# Shaping a nanobody against a bacterial NTF2 family protein

A lone aspartate sits on a helix of our target, a bacterial nuclear transport factor 2 (NTF2) family protein, putting a negative charge beside a patch rich in methionines. Here we follow a nanobody through a series of replacements, each made on the best design so far, the parent sequence. Every structure and outcome is computed, and none comes from a binding measurement.

Target sequence: MESHIKDLEEVRSLIQLYIDGANGDVGKLKQAFHPDARMMGHIGPMETYIPITDFFAMIEKQPGMAGPNYQTYVRSIDLAGDAGVAVLVETDYMGCDFVDYFSVAKVGGRWQITNKTYAHTGGQPPGA

Starting nanobody: EVQLLESGGGLVQPGGSLRLSCAASGFDIDYFYMSWVRQAPGKGPEWVSGISGLFGTTYYADSVKGRFTISRDNSKNTLYLQMNSLRAEDTAVYYCARTFFYGRRPIIIYRGQGTLVTVSS

Folding the sequences together gives this model.
Amino acid sequence: MESHIKDLEEVRSLIQLYIDGANGDVGKLKQAFHPDARMMGHIGPMETYIPITDFFAMIEKQPGMAGPNYQTYVRSIDLAGDAGVAVLVETDYMGCDFVDYFSVAKVGGRWQITNKTYAHTGGQPPGA
Amino acid sequence: EVQLLESGGGLVQPGGSLRLSCAASGFDIDYFYMSWVRQAPGKGPEWVSGISGLFGTTYYADSVKGRFTISRDNSKNTLYLQMNSLRAEDTAVYYCARTFFYGRRPIIIYRGQGTLVTVSS
């Protein structure tokens, strides 16, 4: 029985929790992320470097960020033992396209997202 | 407990200057996106300026660019807004805020009570 396949399935499920949670379900985001996770990237010229809990607070105050053409594609999941990287392509999130690079680790017997680094690859935020 | 305490507001003539201060407690401001947001009478909130976490990159609304300067003193855990060349349109209550900035619509996580700036002849 290949435990690697089970780990890949679990990490794919974490990414699905992110996808569903980022549109307004902070409970799902809290299931996916380690509480000490941070996120870093740019939206246009503006950089972010914040604790993930500030992203949760944003989602709570402004749910429904996924646009009418929101689509996702899990580009890769690369695991070694209890650590790895997952890459998600997403379009039409708040008018923007992103590629998300998730660090993942198995912590206390559970896979969790430990950091998110993202690239703004297209589109513009509302009012830009 | 998170607290943000603004000060330095007042009455000033057009063309004058004011410096606003915001004393933060309960968190270290250099790890968070901090902003000044203002609200003029009868209007909604307007983001004015922001400073990013660790790197301290500064950002400004077009309406204040070149006139206002955001800064911080991490040893005092204090955020500042230097306002020069003030105009009547700058009259507002100014709030210090910990924000998630996206486009031109800041998401306010925490804010203070505000300090009133009045620019009048």
């Amino acid at each position: 029985m290949e435990s690697h396949i089970k780990d890949l399935e679990e990490v794919r499920s974490l990414i699905q929790l992110y996808i569903d949670g980022a549109n307004g379900d902070v409970g799902k985001l809290k299931q996916a992320f380690h509480p000490d996770a941070r996120m870093m990237g740019h939206i246009g010229p503006m950089e972010t470097y914040i604790p993930i809990t500030d992203f949760f607070a944003m989602i709570e105050k402004q749910p429904g960020m996924a646009g009418p053409n929101y689509q996702t594609y899990v580009r890769s999941i690369d695991l070694a033992g209890d650590a790895g990287v997952a890459v998600l392509v997403e379009t039409d999130y708040m008018g923007c396209d992103f590629v998300d690079y998730f660090s993942v680790a198995k912590v206390g017997g559970r896979w969790q997202i430990t950091n998110k680094t993202y690239a703004h690859t297209g589109g513009q935020p509302p009012g830009a | 407990e998170v607290q943000l305490l603004e000060s330095g507001g007042g009455l000033v003539q057009p063309g004058g200057s004011l410096r606003l201060s915001c004393a933060a407690s309960g968190f270290d401001i250099d790890y968070f996106y901090m902003s000044w947001v203002r609200q003029a009478p009868g209007k909604g909130p307007e983001w004015v300026s922001g400073i990013s976490g660790l790197f301290g990159t500064t950002y400004y609304a077009d309406s204040v660019k070149g006139r206002f300067t955001i800064s911080r003193d991490n040893s005092k855990n204090t955020l500042y807004l230097q306002m020069n060349s003030l105009r009547a349109e700058d009259t507002a209550v100014y709030y210090c805020a910990r924000t998630f900035f996206y486009g031109r619509r800041p998401i306010i996580i925490y804010r203070g009570q505000g300090t009133l700036v009045t620019v009048s002849s």

Residues are numbered sequentially along each chain, with no antibody numbering scheme.

## The CDR2 and CDR3 loops

The first step, F55R/Y102R, swaps aromatic residues in CDR2 and CDR3 for arginines. The starting nanobody has no reliable placement on the target, so their contacts are unknown. Given this pair, the model expects diminished binding. The variant also lacks a dependable pose, leaving no contacts to explain the drop.

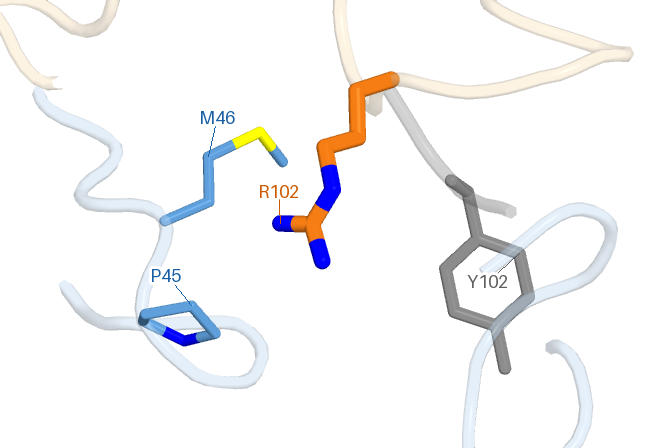
Y102R near target Pro45 and Met46, with the old binder laid onto the new pose, the old side chain gray, the new one orange and target residues blue. Only one of the repeated predictions is pictured each time, with dashes for its possible hydrogen bonds; the text counts only contacts that most of the models share.

Next, R104A trims a CDR3 arginine, also without known partners, to a methyl group. With the parent sequence as the baseline, predicted affinity stays about level. The pose remains uncertain, and the starting sequence stays.

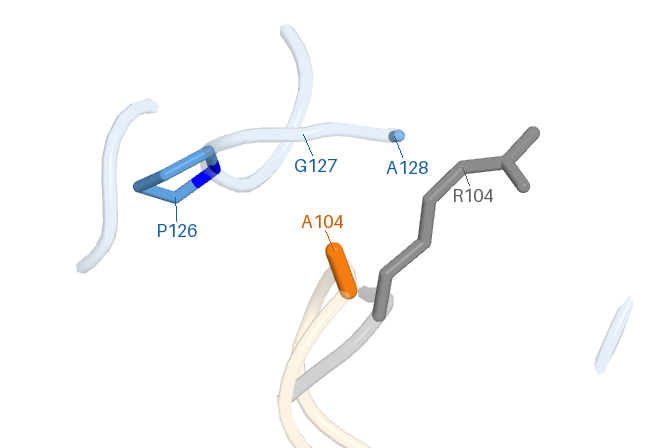
R104A beside target Pro126, Gly127 and Ala128.

I109L moves a side-chain branch one carbon outward late in CDR3, where the isoleucine's contacts are likewise unknown. With it in place, the binder is predicted to outperform the parent sequence, and the replacement is carried forward. A credible pose emerges, with Leu109 lying against Asp54, Ala57 and Lys61 of the target helix. Since the two side chains are isomers, the likely cause is shape or backbone preference.

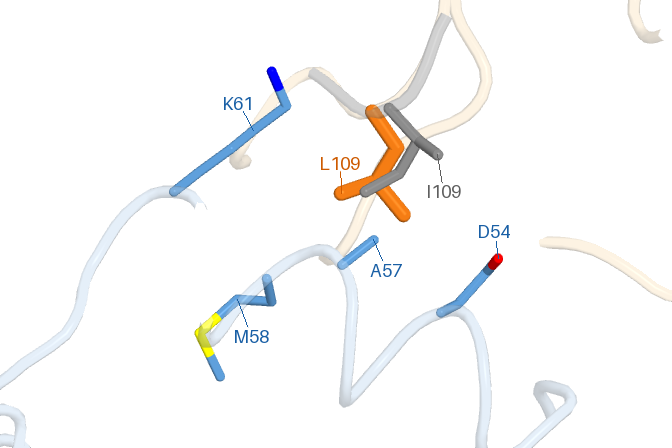
I109L beside target Asp54, Ala57, Met58 and Lys61.

## Around the target helix

F32L/F101W changes the binder's Phe32, which rests on target Pro51 and Asp54, and Phe101, which meets target Met46. Following these replacements, modelled binding is reduced, and the parent sequence stays. The pose becomes unreliable. Lost surface in CDR1 or extra bulk in CDR3 could be responsible.

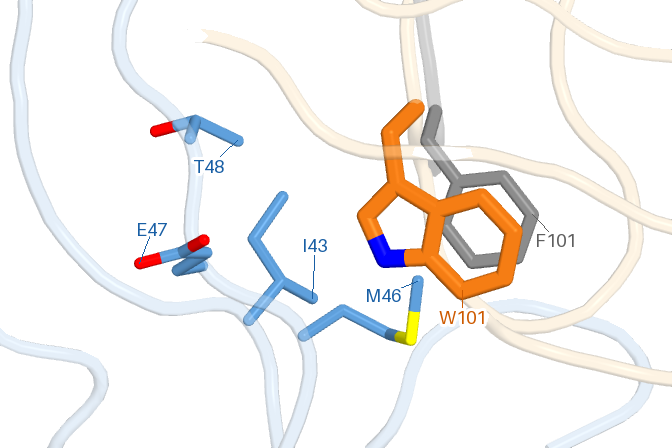
F101W among target Ile43, Met46, Glu47 and Thr48.

F32V/R98G shrinks the same CDR1 ring and removes the side chain of binder Arg98, which forms a salt bridge with target Asp54. Given these changes, the model expects greatly diminished binding. No convincing placement survives. Glycine cannot pair with the aspartate and may loosen the base of CDR3, though the valine could contribute too.

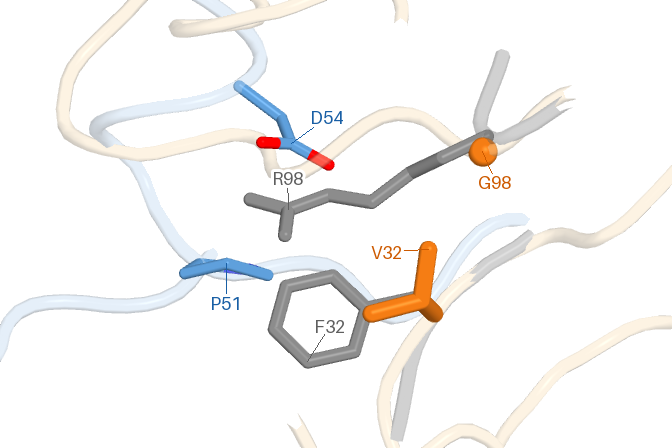
F32V/R98G near target Pro51 and Asp54, with the variant laid onto the earlier design's pose.

Y33M/F100W alters binder Tyr33, which only grazes target Met46, Glu47 and Ile50, and Phe100, which nestles among target Met39, Ile50, Phe55 and Met58. Relative to the parent sequence, the pair lowers predicted affinity. The pose is again uncertain. Tryptophan may be too large for that hydrophobic pocket, but its effect is not isolated.

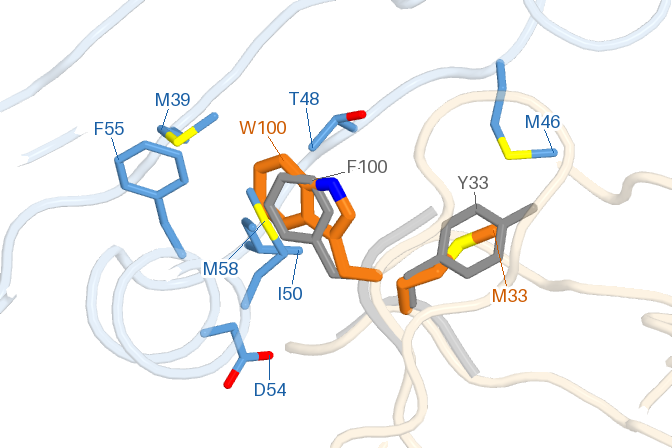
Y33M/F100W with target residues including Met39, Met46, Ile50, Phe55 and Met58.

R98K, made alone, changes the binder's salt-bridge partner for target Asp54 while keeping its charge. With lysine in place, the binder is predicted to underperform the parent sequence. It has no trustworthy pose, which suggests that charge is not enough. Arginine reaches farther, and its flat guanidinium group can engage both oxygens of a carboxylate.

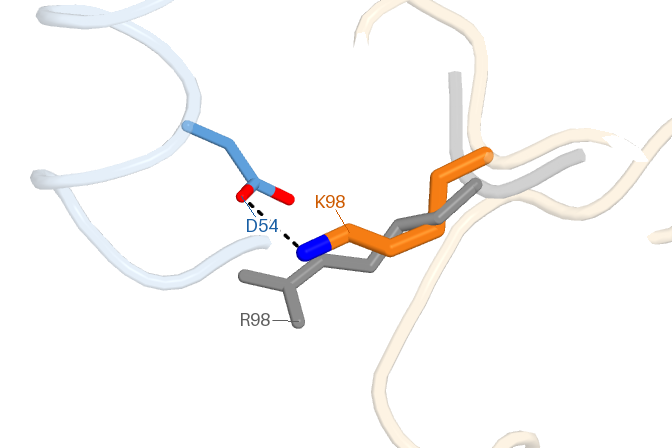
R98K beside target Asp54.

## Tyr102 and its fellow loop residues

T57R/Y102F involves two hydrogen-bonding binder residues. Thr57 bonds to and leans on target Glu47, while Tyr102 touches target Ile43, Met94 and Pro125 and bonds to the backbone of Tyr93 and Met94. Following this step, computed binding is reduced. The new contacts cannot be assigned. Arginine may crowd the threonine's spot, or the missing tyrosine hydroxyl may matter in this setting.

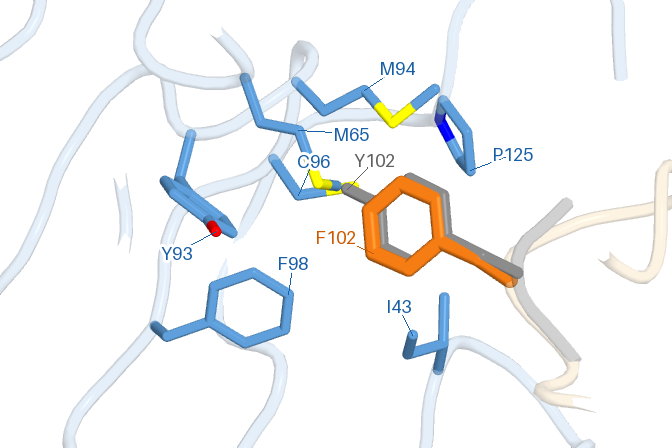
Y102F among target residues including Ile43, Tyr93, Met94 and Pro125.

Y102V/L109W shrinks that tyrosine and enlarges the leucine lying on target Asp54, Ala57 and Lys61. Given both, the model expects much weaker binding. The nanobody has no settled position. An indole may fit poorly against the helix, and valine offers less reach than a ring, but the effects cannot be separated.

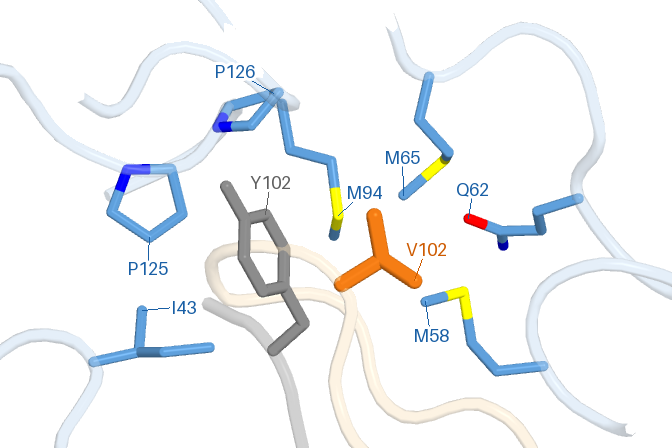
Y102V near target Ile43, Met65, Met94 and Pro125, with the variant laid onto the earlier design's pose.

R98Y/Y102W puts a ring in place of the arginine paired with target Asp54, and a larger ring in place of the tyrosine beside target Met94. Against the parent sequence, predicted affinity falls sharply. No clear pose remains. Tyrosine cannot form a salt bridge, and every variant lacking Arg98 has fared worse, although tryptophan may add its own penalty.

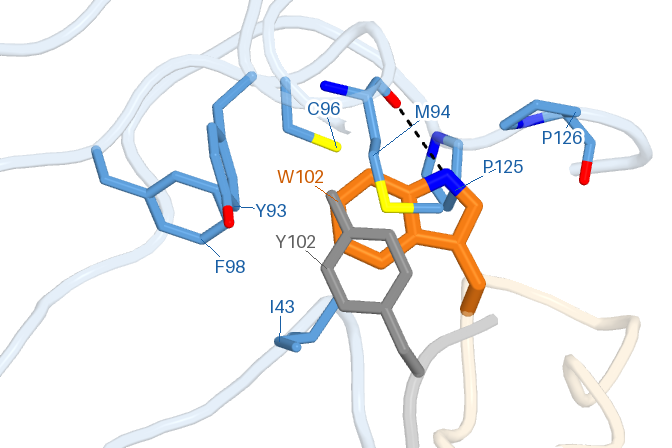
Y102W among target residues including Ile43, Tyr93, Met94 and Phe98.

F32Y/L109V adds a hydroxyl to the binder ring on target Pro51 and Asp54, and shortens the leucine on the helix. With these in place, the binder is predicted to fall far short of the parent sequence, which still carries only I109L. The placement becomes doubtful. Valine branches next to the backbone, as the original isoleucine does, so leucine's shape may be what suits this spot. The added hydroxyl could also play a part.

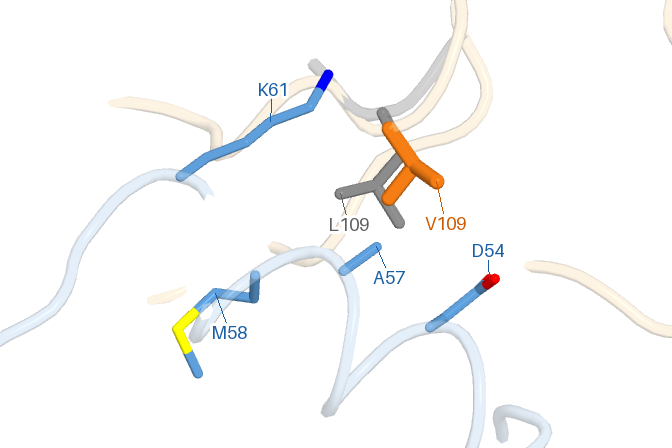
L109V beside target Asp54, Ala57, Met58 and Lys61.

## The strand around target Met46

F101M/R104F changes binder Phe101, which contacts target Met46, and Arg104, which lies against Gly127 and Ala128 at the end of the target chain. Following this pair, modelled binding is greatly enhanced, and both replacements join the parent sequence.

Met101 keeps the contact with target Met46, while Phe104 settles on Pro45 and Met46. Elsewhere, binder Tyr102 gains target Met65 but loses its hydrogen bond to the Met94 backbone, and binder Thr57 stops leaning on Glu47. A flexible thioether and an aromatic ring plausibly enclose the target methionine better than the old pair, though neither can take the credit alone.

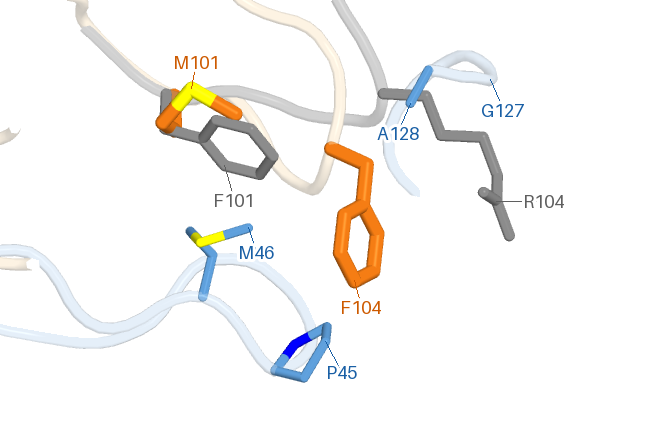
F101M/R104F with target Pro45, Met46, Gly127 and Ala128.

## Aromatic contacts across the CDRs

F32S exchanges the CDR1 ring on target Pro51 and Asp54 for a small polar group. Given this replacement, the model expects essentially unaltered binding, so it is not kept. Ser32 just brushes target Tyr49, while its neighbour Tyr31 picks up contacts with target Arg38 and Tyr49, perhaps compensating. The ring seems dispensable here. That casts suspicion on the partner replacements in earlier Phe32 steps, though those had a different parent sequence.

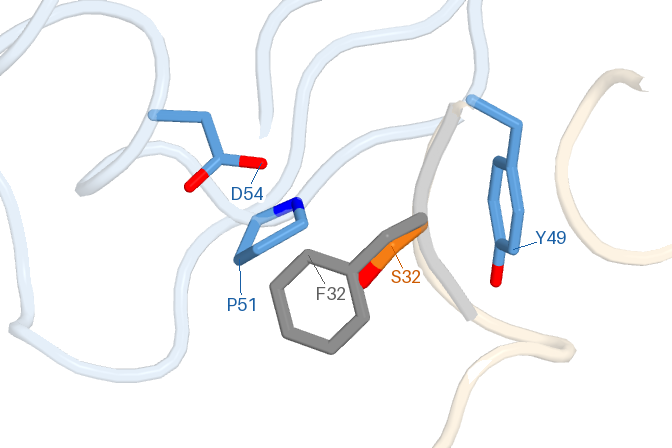
F32S near target Tyr49, Pro51 and Asp54.

Y102N removes a binder ring that now touches target Ile43, Met65, Met94, Cys96, Phe98, Pro125 and Pro126, along with a hydrogen bond to the Tyr93 backbone. With the parent sequence as the baseline, predicted affinity hardly moves, and tyrosine stays.

Asn102 retains only Met94 and Pro126. However, binder Phe100 now reaches target Met94, and Phe104 touches Gly127 and makes a backbone-to-backbone hydrogen bond with Pro126. These adjustments may offset the loss, so a residue with many contacts need not be essential.

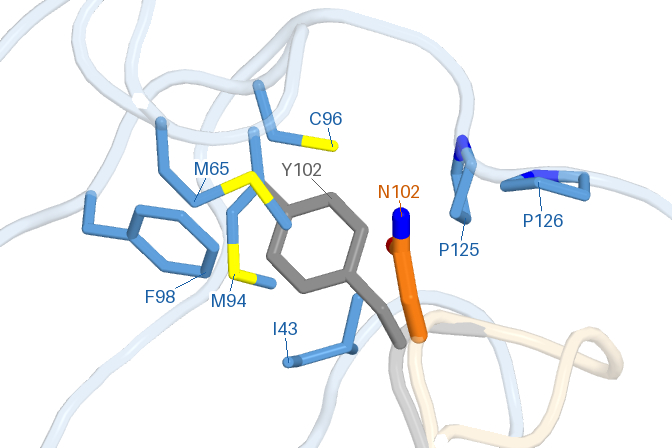
Y102N among target residues including Ile43, Met65, Met94 and Pro126.

F55R/Y102F replaces binder Phe55, which rests on target Met40 and Glu47, and strips the hydroxyl from Tyr102. With both in place, the binder is predicted to roughly match the parent sequence, and neither is adopted. Arg55 trades the ring's packing for a salt bridge with Glu47. Phe102 keeps the tyrosine's nonpolar contacts but loses the bond to target Tyr93. The gains and losses may cancel, or each may simply be small.

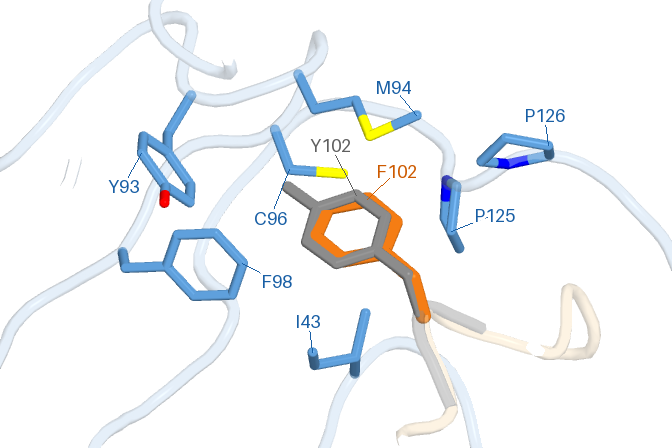
Y102F among target residues including Ile43, Tyr93, Met94 and Pro126.

## The whole interface

The best design carries I109L/F101M/R104F. It has a confidently modelled interface and is predicted to bind far better than the starting nanobody.

Final nanobody: EVQLLESGGGLVQPGGSLRLSCAASGFDIDYFYMSWVRQAPGKGPEWVSGISGLFGTTYYADSVKGRFTISRDNSKNTLYLQMNSLRAEDTAVYYCARTFMYGFRPIILYRGQGTLVTVSS

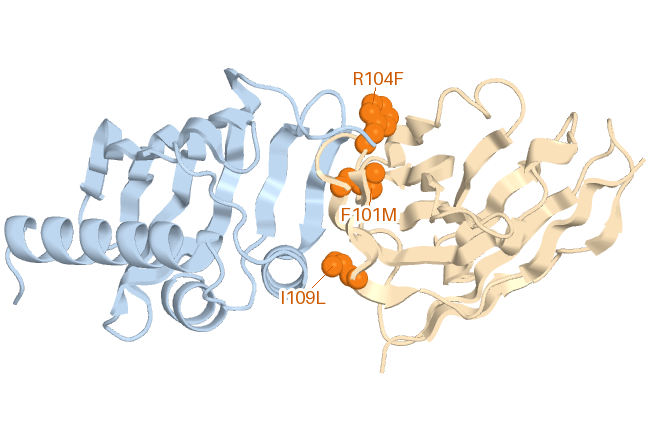
The final complex, with the target pale blue, the binder pale orange and side chains that differ from the start as orange spheres.

The predictions favor a largely hydrophobic binder surface with well-placed polar partners. Along the target helix, that means arginine at binder position 98 to pair with Asp54, and leucine at 109 to lie against Ala57, Met58 and Lys61. Around target Pro45 and Met46, they favor methionine at 101 together with phenylalanine at 104.

The best model also seats binder Phe100 among target Met39, Ile43, Ile50, Phe55 and Met58, and offers hydrogen bonds from Ser52 and Thr57 to target Glu47, though none of these is tested alone. Binder positions 32 and 102 are more forgiving in this design, each accepting a smaller polar residue, and arginine at 55 is tolerated alongside phenylalanine at 102.

The predictions argue against giving up Arg98, even for lysine, and against isoleucine or valine at 109. More tentatively, since the evidence comes from paired replacements, they disfavor tryptophan in CDR3 and arginine at 57.